Student: How does a nanobody grip a run of strands where tyrosines and aliphatic side chains lie among glutamates and arginines? It has to cover the greasy patches while accommodating the charges beside them. My case is a START-like domain-containing protein from Prevotellaceae.

The target sequence is: MEKQPIYIEKELASNAENVIWSIISSAHGLEKWIADTVEETEGGFRFIWGNIHSHHEVREARVLRIVKNKAVRLQWTDDAEPNEYWELRMSKSELTNDYILGITDYALPEDLDSMNDIWEDNFARLHRHTGL

The starting nanobody is: QVQLQESGGGLVQAGGSLRLSCAASGSISSVYAVTWYRQAPGKQREWVATMFPDGEKHYASSVEGRFTLSRDNAKNTVYLQMNSLKPEDTAVYYCNLIQLGKQYWGQGTQVTVSS

This is the structural model for those sequences.
Amino acid sequence: MEKQPIYIEKELASNAENVIWSIISSAHGLEKWIADTVEETEGGFRFIWGNIHSHHEVREARVLRIVKNKAVRLQWTDDAEPNEYWELRMSKSELTNDYILGITDYALPEDLDSMNDIWEDNFARLHRHTGL
Amino acid sequence: QVQLQESGGGLVQAGGSLRLSCAASGSISSVYAVTWYRQAPGKQREWVATMFPDGEKHYASSVEGRFTLSRDNAKNTVYLQMNSLKPEDTAVYYCNLIQLGKQYWGQGTQVTVSS
Repeated sequence: MEKQPIYIEKELASNAENVIWSIISSAHGLEKWIADTVEETEGGFRFIWGNIHSHHEVREARVLRIVKNKAVRLQWTDDAEPNEYWELRMSKSELTNDYILGITDYALPEDLDSMNDIWEDNFARLHRHTGL
Repeated sequence: QVQLQESGGGLVQAGGSLRLSCAASGSISSVYAVTWYRQAPGKQREWVATMFPDGEKHYASSVEGRFTLSRDNAKNTVYLQMNSLKPEDTAVYYCNLIQLGKQYWGQGTQVTVSS
């Protein structure tokens, strides 16, 4: 089966552009919602889930593209194909005047539900840590 | 509220073309994503193509080069141009629109490609 894109949105209760940008573009911001610990690497980020001193998972992503105040596109270093990326995007809604956080990711059809759950958990974590 | 209406389906001979429309009505922002899916009888729903809010377009390998997405913002409509149609393209085609964190589905439009 071919991987397909998944697109998920979360309306944020904020128009604070710089705050939202830091949340999607910096290690400090990303660890508020994507992983338990995020470290900067040359050209990207290292994401750590779990207790670093016992049982944990580690994954590295390189930054493919940054457009300030708009988008950060990342690729896991263990992905084999150029079109298997994930992207964090911020867009201001003219309907609400608040920012929308848009997520692009890729998954096999059988993994779509679990991928949705992962991103919903990330959004819940973002809300708990920042109020967004 | 957003309502979606697919149209443009029908019966066509192999090698022919159809253009499907996904027209959105209601409170529509300029920030939305549209995905086309299709489902043939007895088969699972299959991803066909996605247009992201920034206009970037992605296609399933089975349709790439034959199908093209486009958008008319004045009409809040996304089109799927389907060329070089094959019998295996026969299905009900559904559009899905995502905006403001919510999903919307149309009722579907039947495409039948005869040999």

Tutor: We can take it mutation by mutation, comparing each design with the template, meaning the best one so far. Every structure and every effect on binding here comes from a prediction model's assessment, not from measurement. Residues are numbered sequentially along each chain, without an antibody scheme.

Student: The binder's His58, in CDR2, hydrogen-bonds to the target's Tyr85 and Tyr106 and rests against Tyr85. What does H58Y do?

Tutor: Predicted binding is sharply reduced, and the model cannot place the nanobody reliably. Tyrosine is longer than histidine and may not fit between those partners.

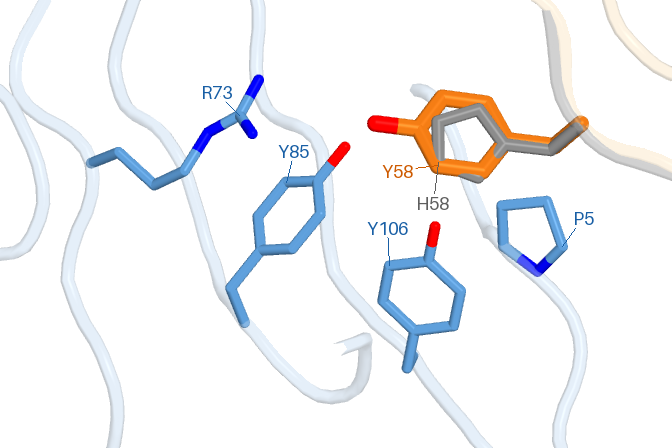
H58Y laid onto the earlier pose near Pro5, Arg73, Tyr85 and Tyr106, with the old side chain gray, the new one orange and target residues blue. Only one of the repeated predictions is pictured each time, with dashes for its possible hydrogen bonds; the text follows the consensus of the predictions, so the two can differ.

Student: Leu100 in CDR3 touches the target's Ile100, and its backbone hydrogen-bonds to Glu9. How about L100K?

Tutor: It ranks far worse, with no trustworthy pose. Despite the glutamates nearby, a charged side chain probably makes a poor cover for this hydrophobic spot.

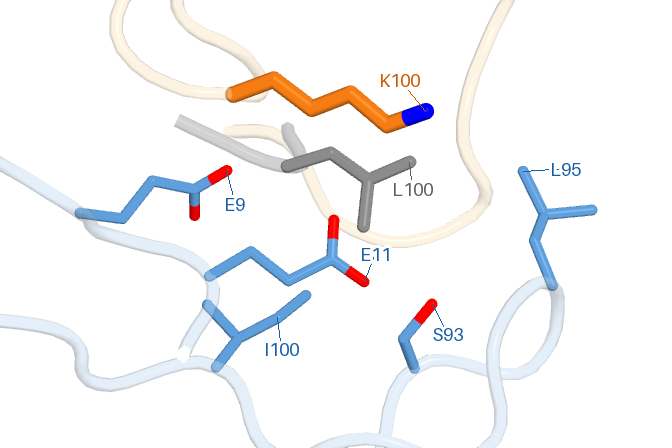
L100K beside the target's Glu9, Glu11, Leu95 and Ile100.

Student: Phe52 in CDR2 lies against the target's Pro5, Tyr7 and Thr104. What happens with F52L?

Tutor: Predicted binding is improved, and this becomes the template. Leu52 keeps the Tyr7 contact, while the binder's His58 now reaches Pro5. The smaller hydrophobic side chain may let the loop settle more closely.

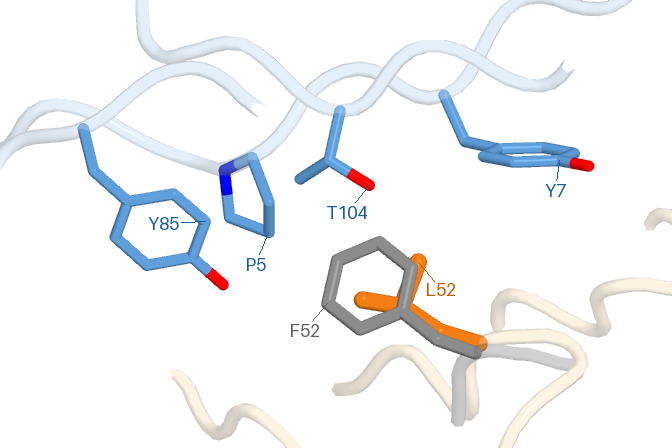
F52L with the target's Pro5, Tyr7, Tyr85 and Thr104.

Student: Its neighbor Pro53 also leans on the target's Tyr7. And P53G?

Tutor: That design ranks far worse and has no dependable docked position. Glycine removes both a packing surface and proline's backbone restraint, and either could matter.

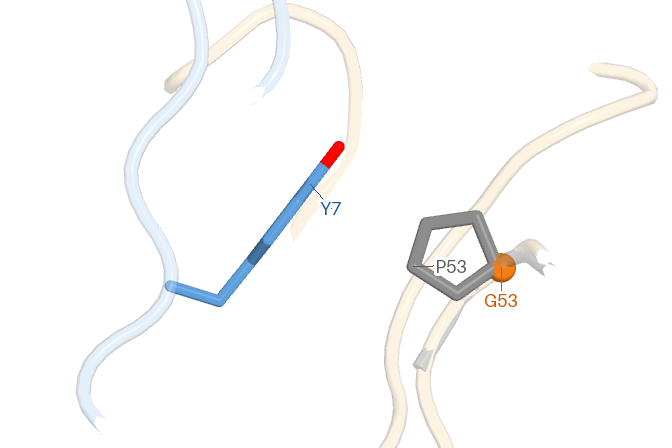
P53G laid onto the earlier pose beside the target's Tyr7.

Student: Asp54 in CDR2 packs and forms a salt bridge with the target's Arg89, but sits near Glu87. What about D54G?

Tutor: Predicted binding is essentially unchanged, so the template keeps Asp54. Gly54 makes no lasting contact, and the binder's Val31 slips off the target's Ile100. Perhaps relief from Glu87's repulsion offsets the lost salt bridge.

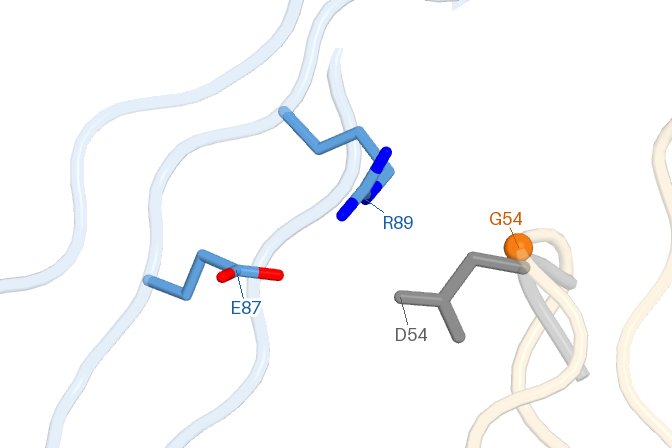
D54G near the target's Glu87 and Arg89.

Student: In the template, Val31 of CDR1 touches the target's Ser91 and Ile100. How does V31H fare?

Tutor: It ranks better and is carried forward with Leu52. His31 still meets Ile100 and adds hydrogen bonds to the target's Glu9 and Ser91, while the binder's Ser29 gains contact with Glu94. A ring that both packs and hydrogen-bonds seems to suit this mixed patch.

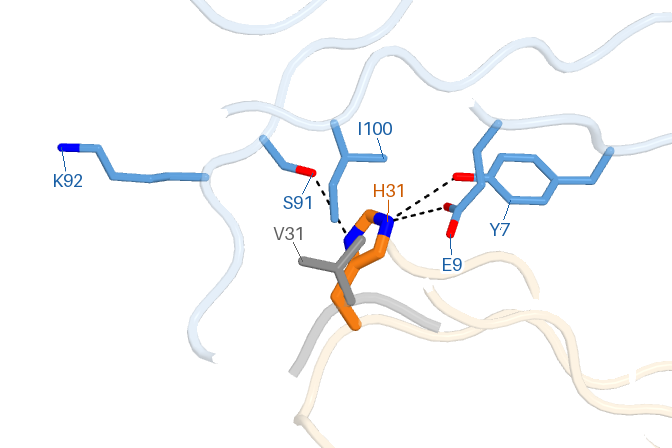
V31H among the target's Tyr7, Glu9, Ser91 and Ile100.

Student: Back at the binder's Pro53, against the target's Tyr7, what does P53W give?

Tutor: A large drop in predicted binding, with the pose left uncertain. The bulky indole may crowd the site, and proline's hold on the loop is gone too.

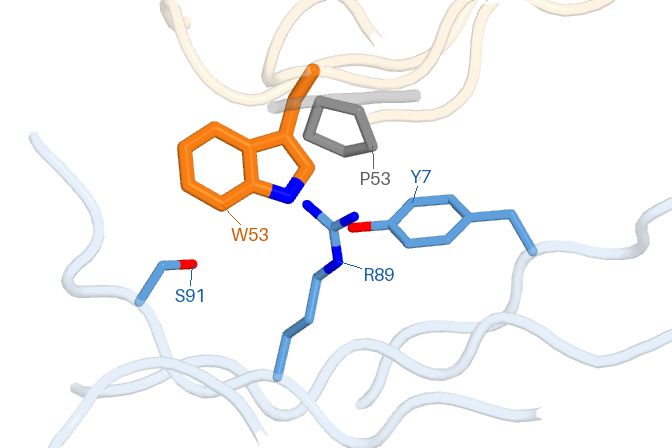
P53W near the target's Tyr7, Arg89 and Ser91.

Student: The binder's Leu100 now contacts the target's Glu11, Leu95 and Ile100, with its backbone bonded to Glu9. What about L100I?

Tutor: This ranks worse. The isoleucine keeps those contacts, but CDR1 shifts: His31 packs against the target's Ser91 and loses Glu9 and Ile100, and Ser29 leaves Glu94. Branching closer to the backbone may disturb that neighboring loop.

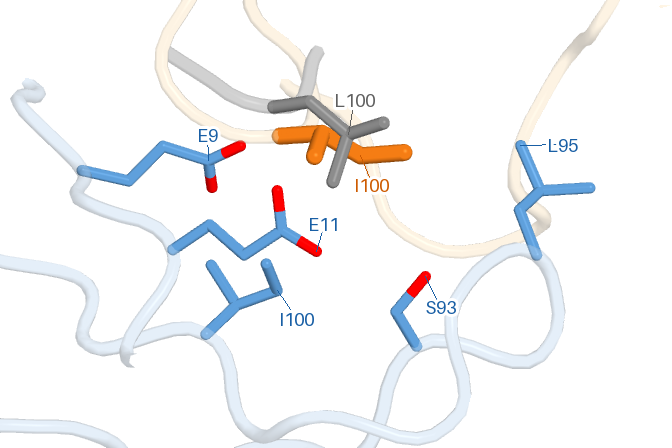
L100I with the target's Glu9, Glu11, Leu95 and Ile100.

Student: Glu56 in CDR2 forms a salt bridge with the target's Arg73 and a hydrogen bond with Tyr85. What follows from E56F?

Tutor: Predicted binding is greatly reduced. Phe56 only grazes Tyr85 and can replace neither polar interaction, which probably explains the loss.

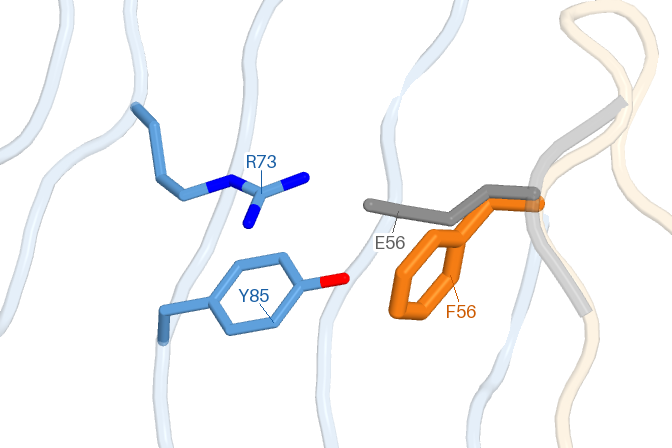
E56F beside the target's Arg73 and Tyr85.

Student: The binder's His58 now sits against the target's Pro5 and Tyr85, hydrogen-bonding to Tyr85 and Tyr106. And H58E?

Tutor: The design ranks far worse. Glu58 retains the hydrogen bonds and the Pro5 contact but stops packing against Tyr85. Taken with the tyrosine result, this suggests that histidine's compact ring matters beyond its hydrogen bonds.

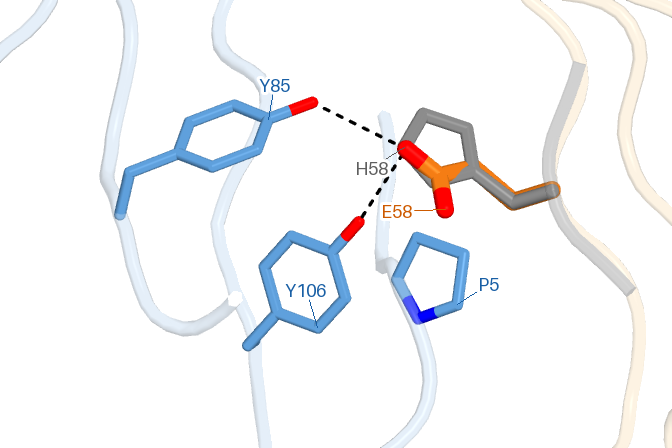
H58E with the target's Pro5, Tyr85 and Tyr106.

Student: Ser29 in CDR1 touches the target's Glu94 and Leu95. What does S29D change?

Tutor: Predicted binding stays about level, and the template keeps serine. Asp29 packs against the target's Ser93 and Leu95, and hydrogen-bonds to Ser93 and the backbone of Glu94 and Leu95. The binder's His31 gains packing on Ser91, but Ser30 loses its backbone bond to Glu94, so gains and losses may cancel.

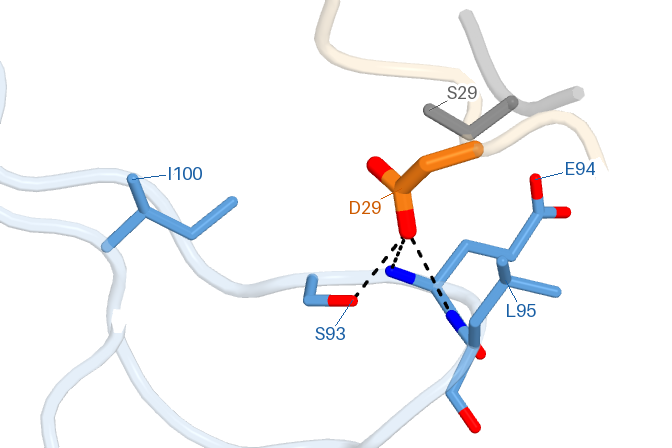
S29D near the target's Ser93, Glu94 and Leu95.

Student: The binder's His31 bonds to the target's Glu9 and Ser91 and touches Ile100. How does H31N compare?

Tutor: It ranks worse. Asn31 holds only the Ser91 hydrogen bond, apparently lacking the reach and flat surface to engage the other partners.

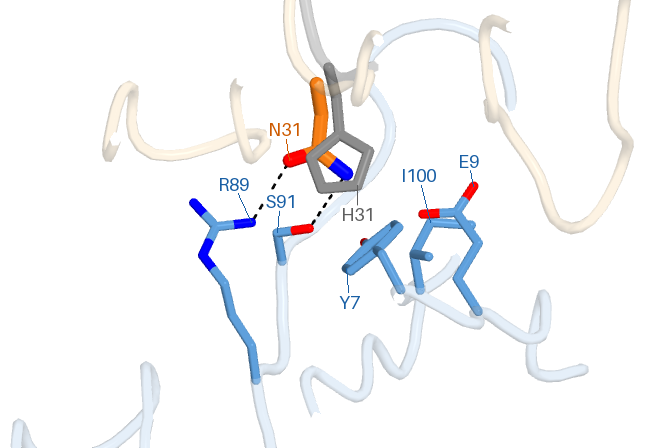
H31N among the target's Glu9, Ser91 and Ile100.

Student: And H31T, replacing that same histidine between the target's Glu9, Ser91 and Ile100?

Tutor: Predicted binding is reduced. Thr31 has no persistent contact, and the binder's Ser29 comes away from Glu94 and Leu95. Threonine is probably too short to bridge the patch.

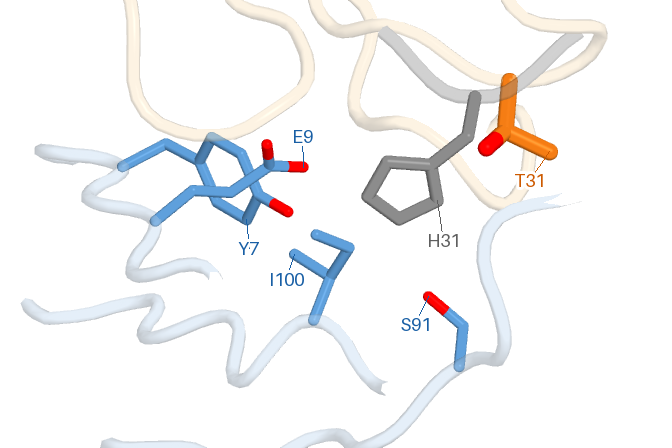
H31T with the target's Glu9, Ser91 and Ile100.

Student: What about P53T, at the binder's proline resting on the target's Tyr7?

Tutor: It ranks far worse, although Thr53 still touches Tyr7, so contacts don't explain it. Since glycine and tryptophan also fare badly, proline's shaping of CDR2 is the likeliest common factor.

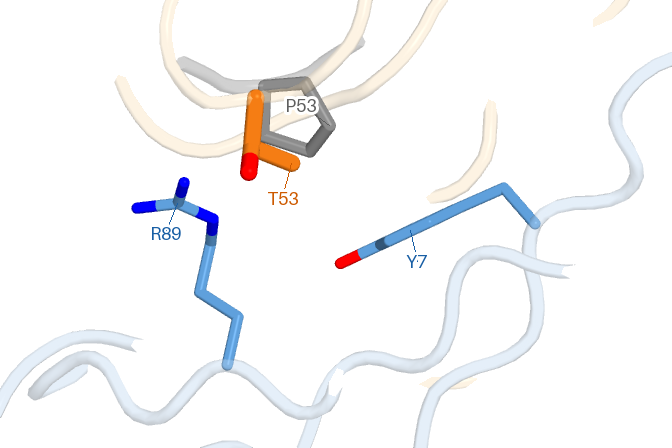
P53T near the target's Tyr7 and Arg89.

Student: Ala33 in CDR1 meets the target's Tyr7 as well. What does A33Q do?

Tutor: Predicted binding falls steeply. Gln33 still contacts Tyr7, but the binder's Ile98 loses the target's Glu9, and Ser29 loses Glu94. The longer side chain may wedge the surfaces apart.

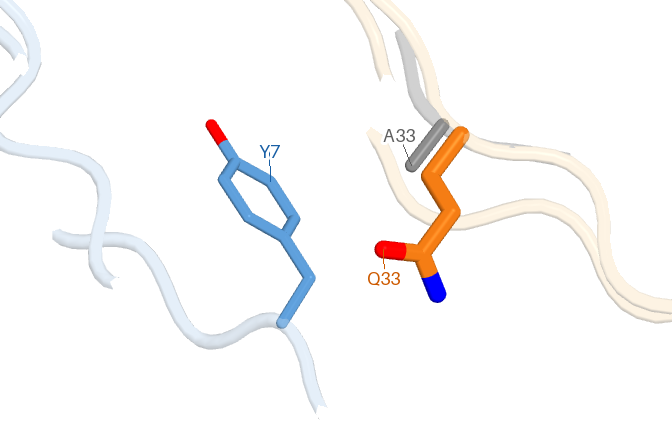
A33Q against the target's Tyr7.

Student: Ile98 in CDR3 lies against the target's Tyr7 and Glu9. How does I98L rank?

Tutor: Worse than the template. Leu98 touches the same residues, so the contacts offer no explanation, though isoleucine's branching may suit the local backbone better.

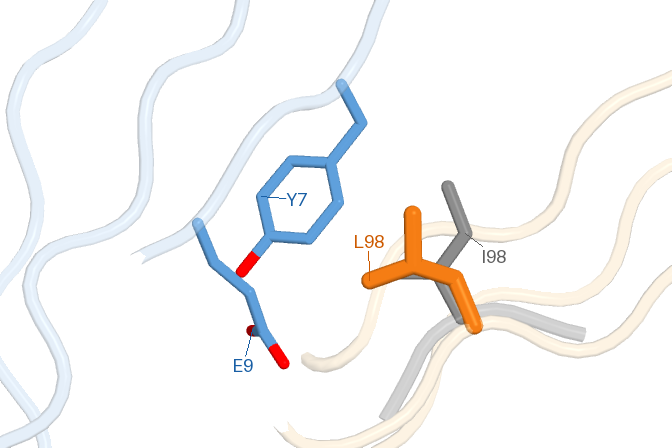
I98L beside the target's Tyr7 and Glu9.

Student: Which design is best overall?

Tutor: F52L/V31H, which ranks far better than the start and has a confidently predicted interface. Whether it really binds is unknown.

Its sequence is: QVQLQESGGGLVQAGGSLRLSCAASGSISSHYAVTWYRQAPGKQREWVATMLPDGEKHYASSVEGRFTLSRDNAKNTVYLQMNSLKPEDTAVYYCNLIQLGKQYWGQGTQVTVSS

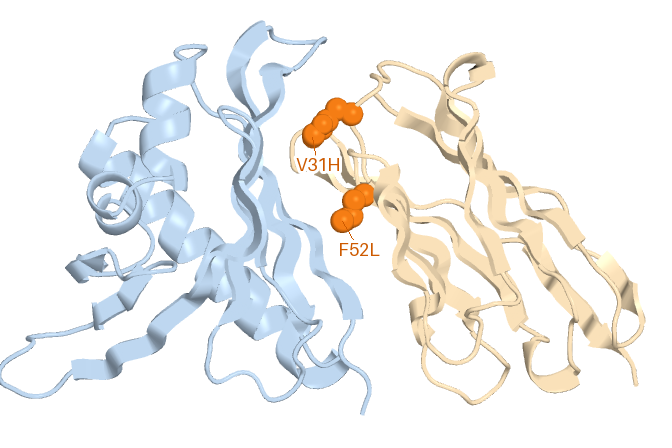
The final complex, with the target pale blue, the binder pale orange and the side chains that differ from the start as orange spheres.

Student: So what does this target want from a binder?

Tutor: The predictions favor a close, nonpolar fit around the target's Tyr7: small Ala33, rigid Pro53, Ile98, and leucine over phenylalanine at 52, where it also touches Thr104 in the final model. The binder's Leu100 covers the target's Leu95 and Ile100, while the CDR3 backbone hydrogen-bonds to Glu9.

At the mixed patches they favor histidine, with His31 bridging the target's Glu9, Ser91 and Ile100, and His58 engaging Tyr85 and Tyr106. Glu56 supplies the negative charge that pairs with Arg73. Binder positions 29 and 54 look more forgiving, on the evidence of one substitution each.

They argue against bulk at 33, replacing the proline at 53, a hydrophobic ring at 56, lysine at 100, and the alternatives tried for either histidine. Even exchanging leucine and isoleucine at 98 or 100 reduces predicted binding, so shape appears to count alongside chemistry.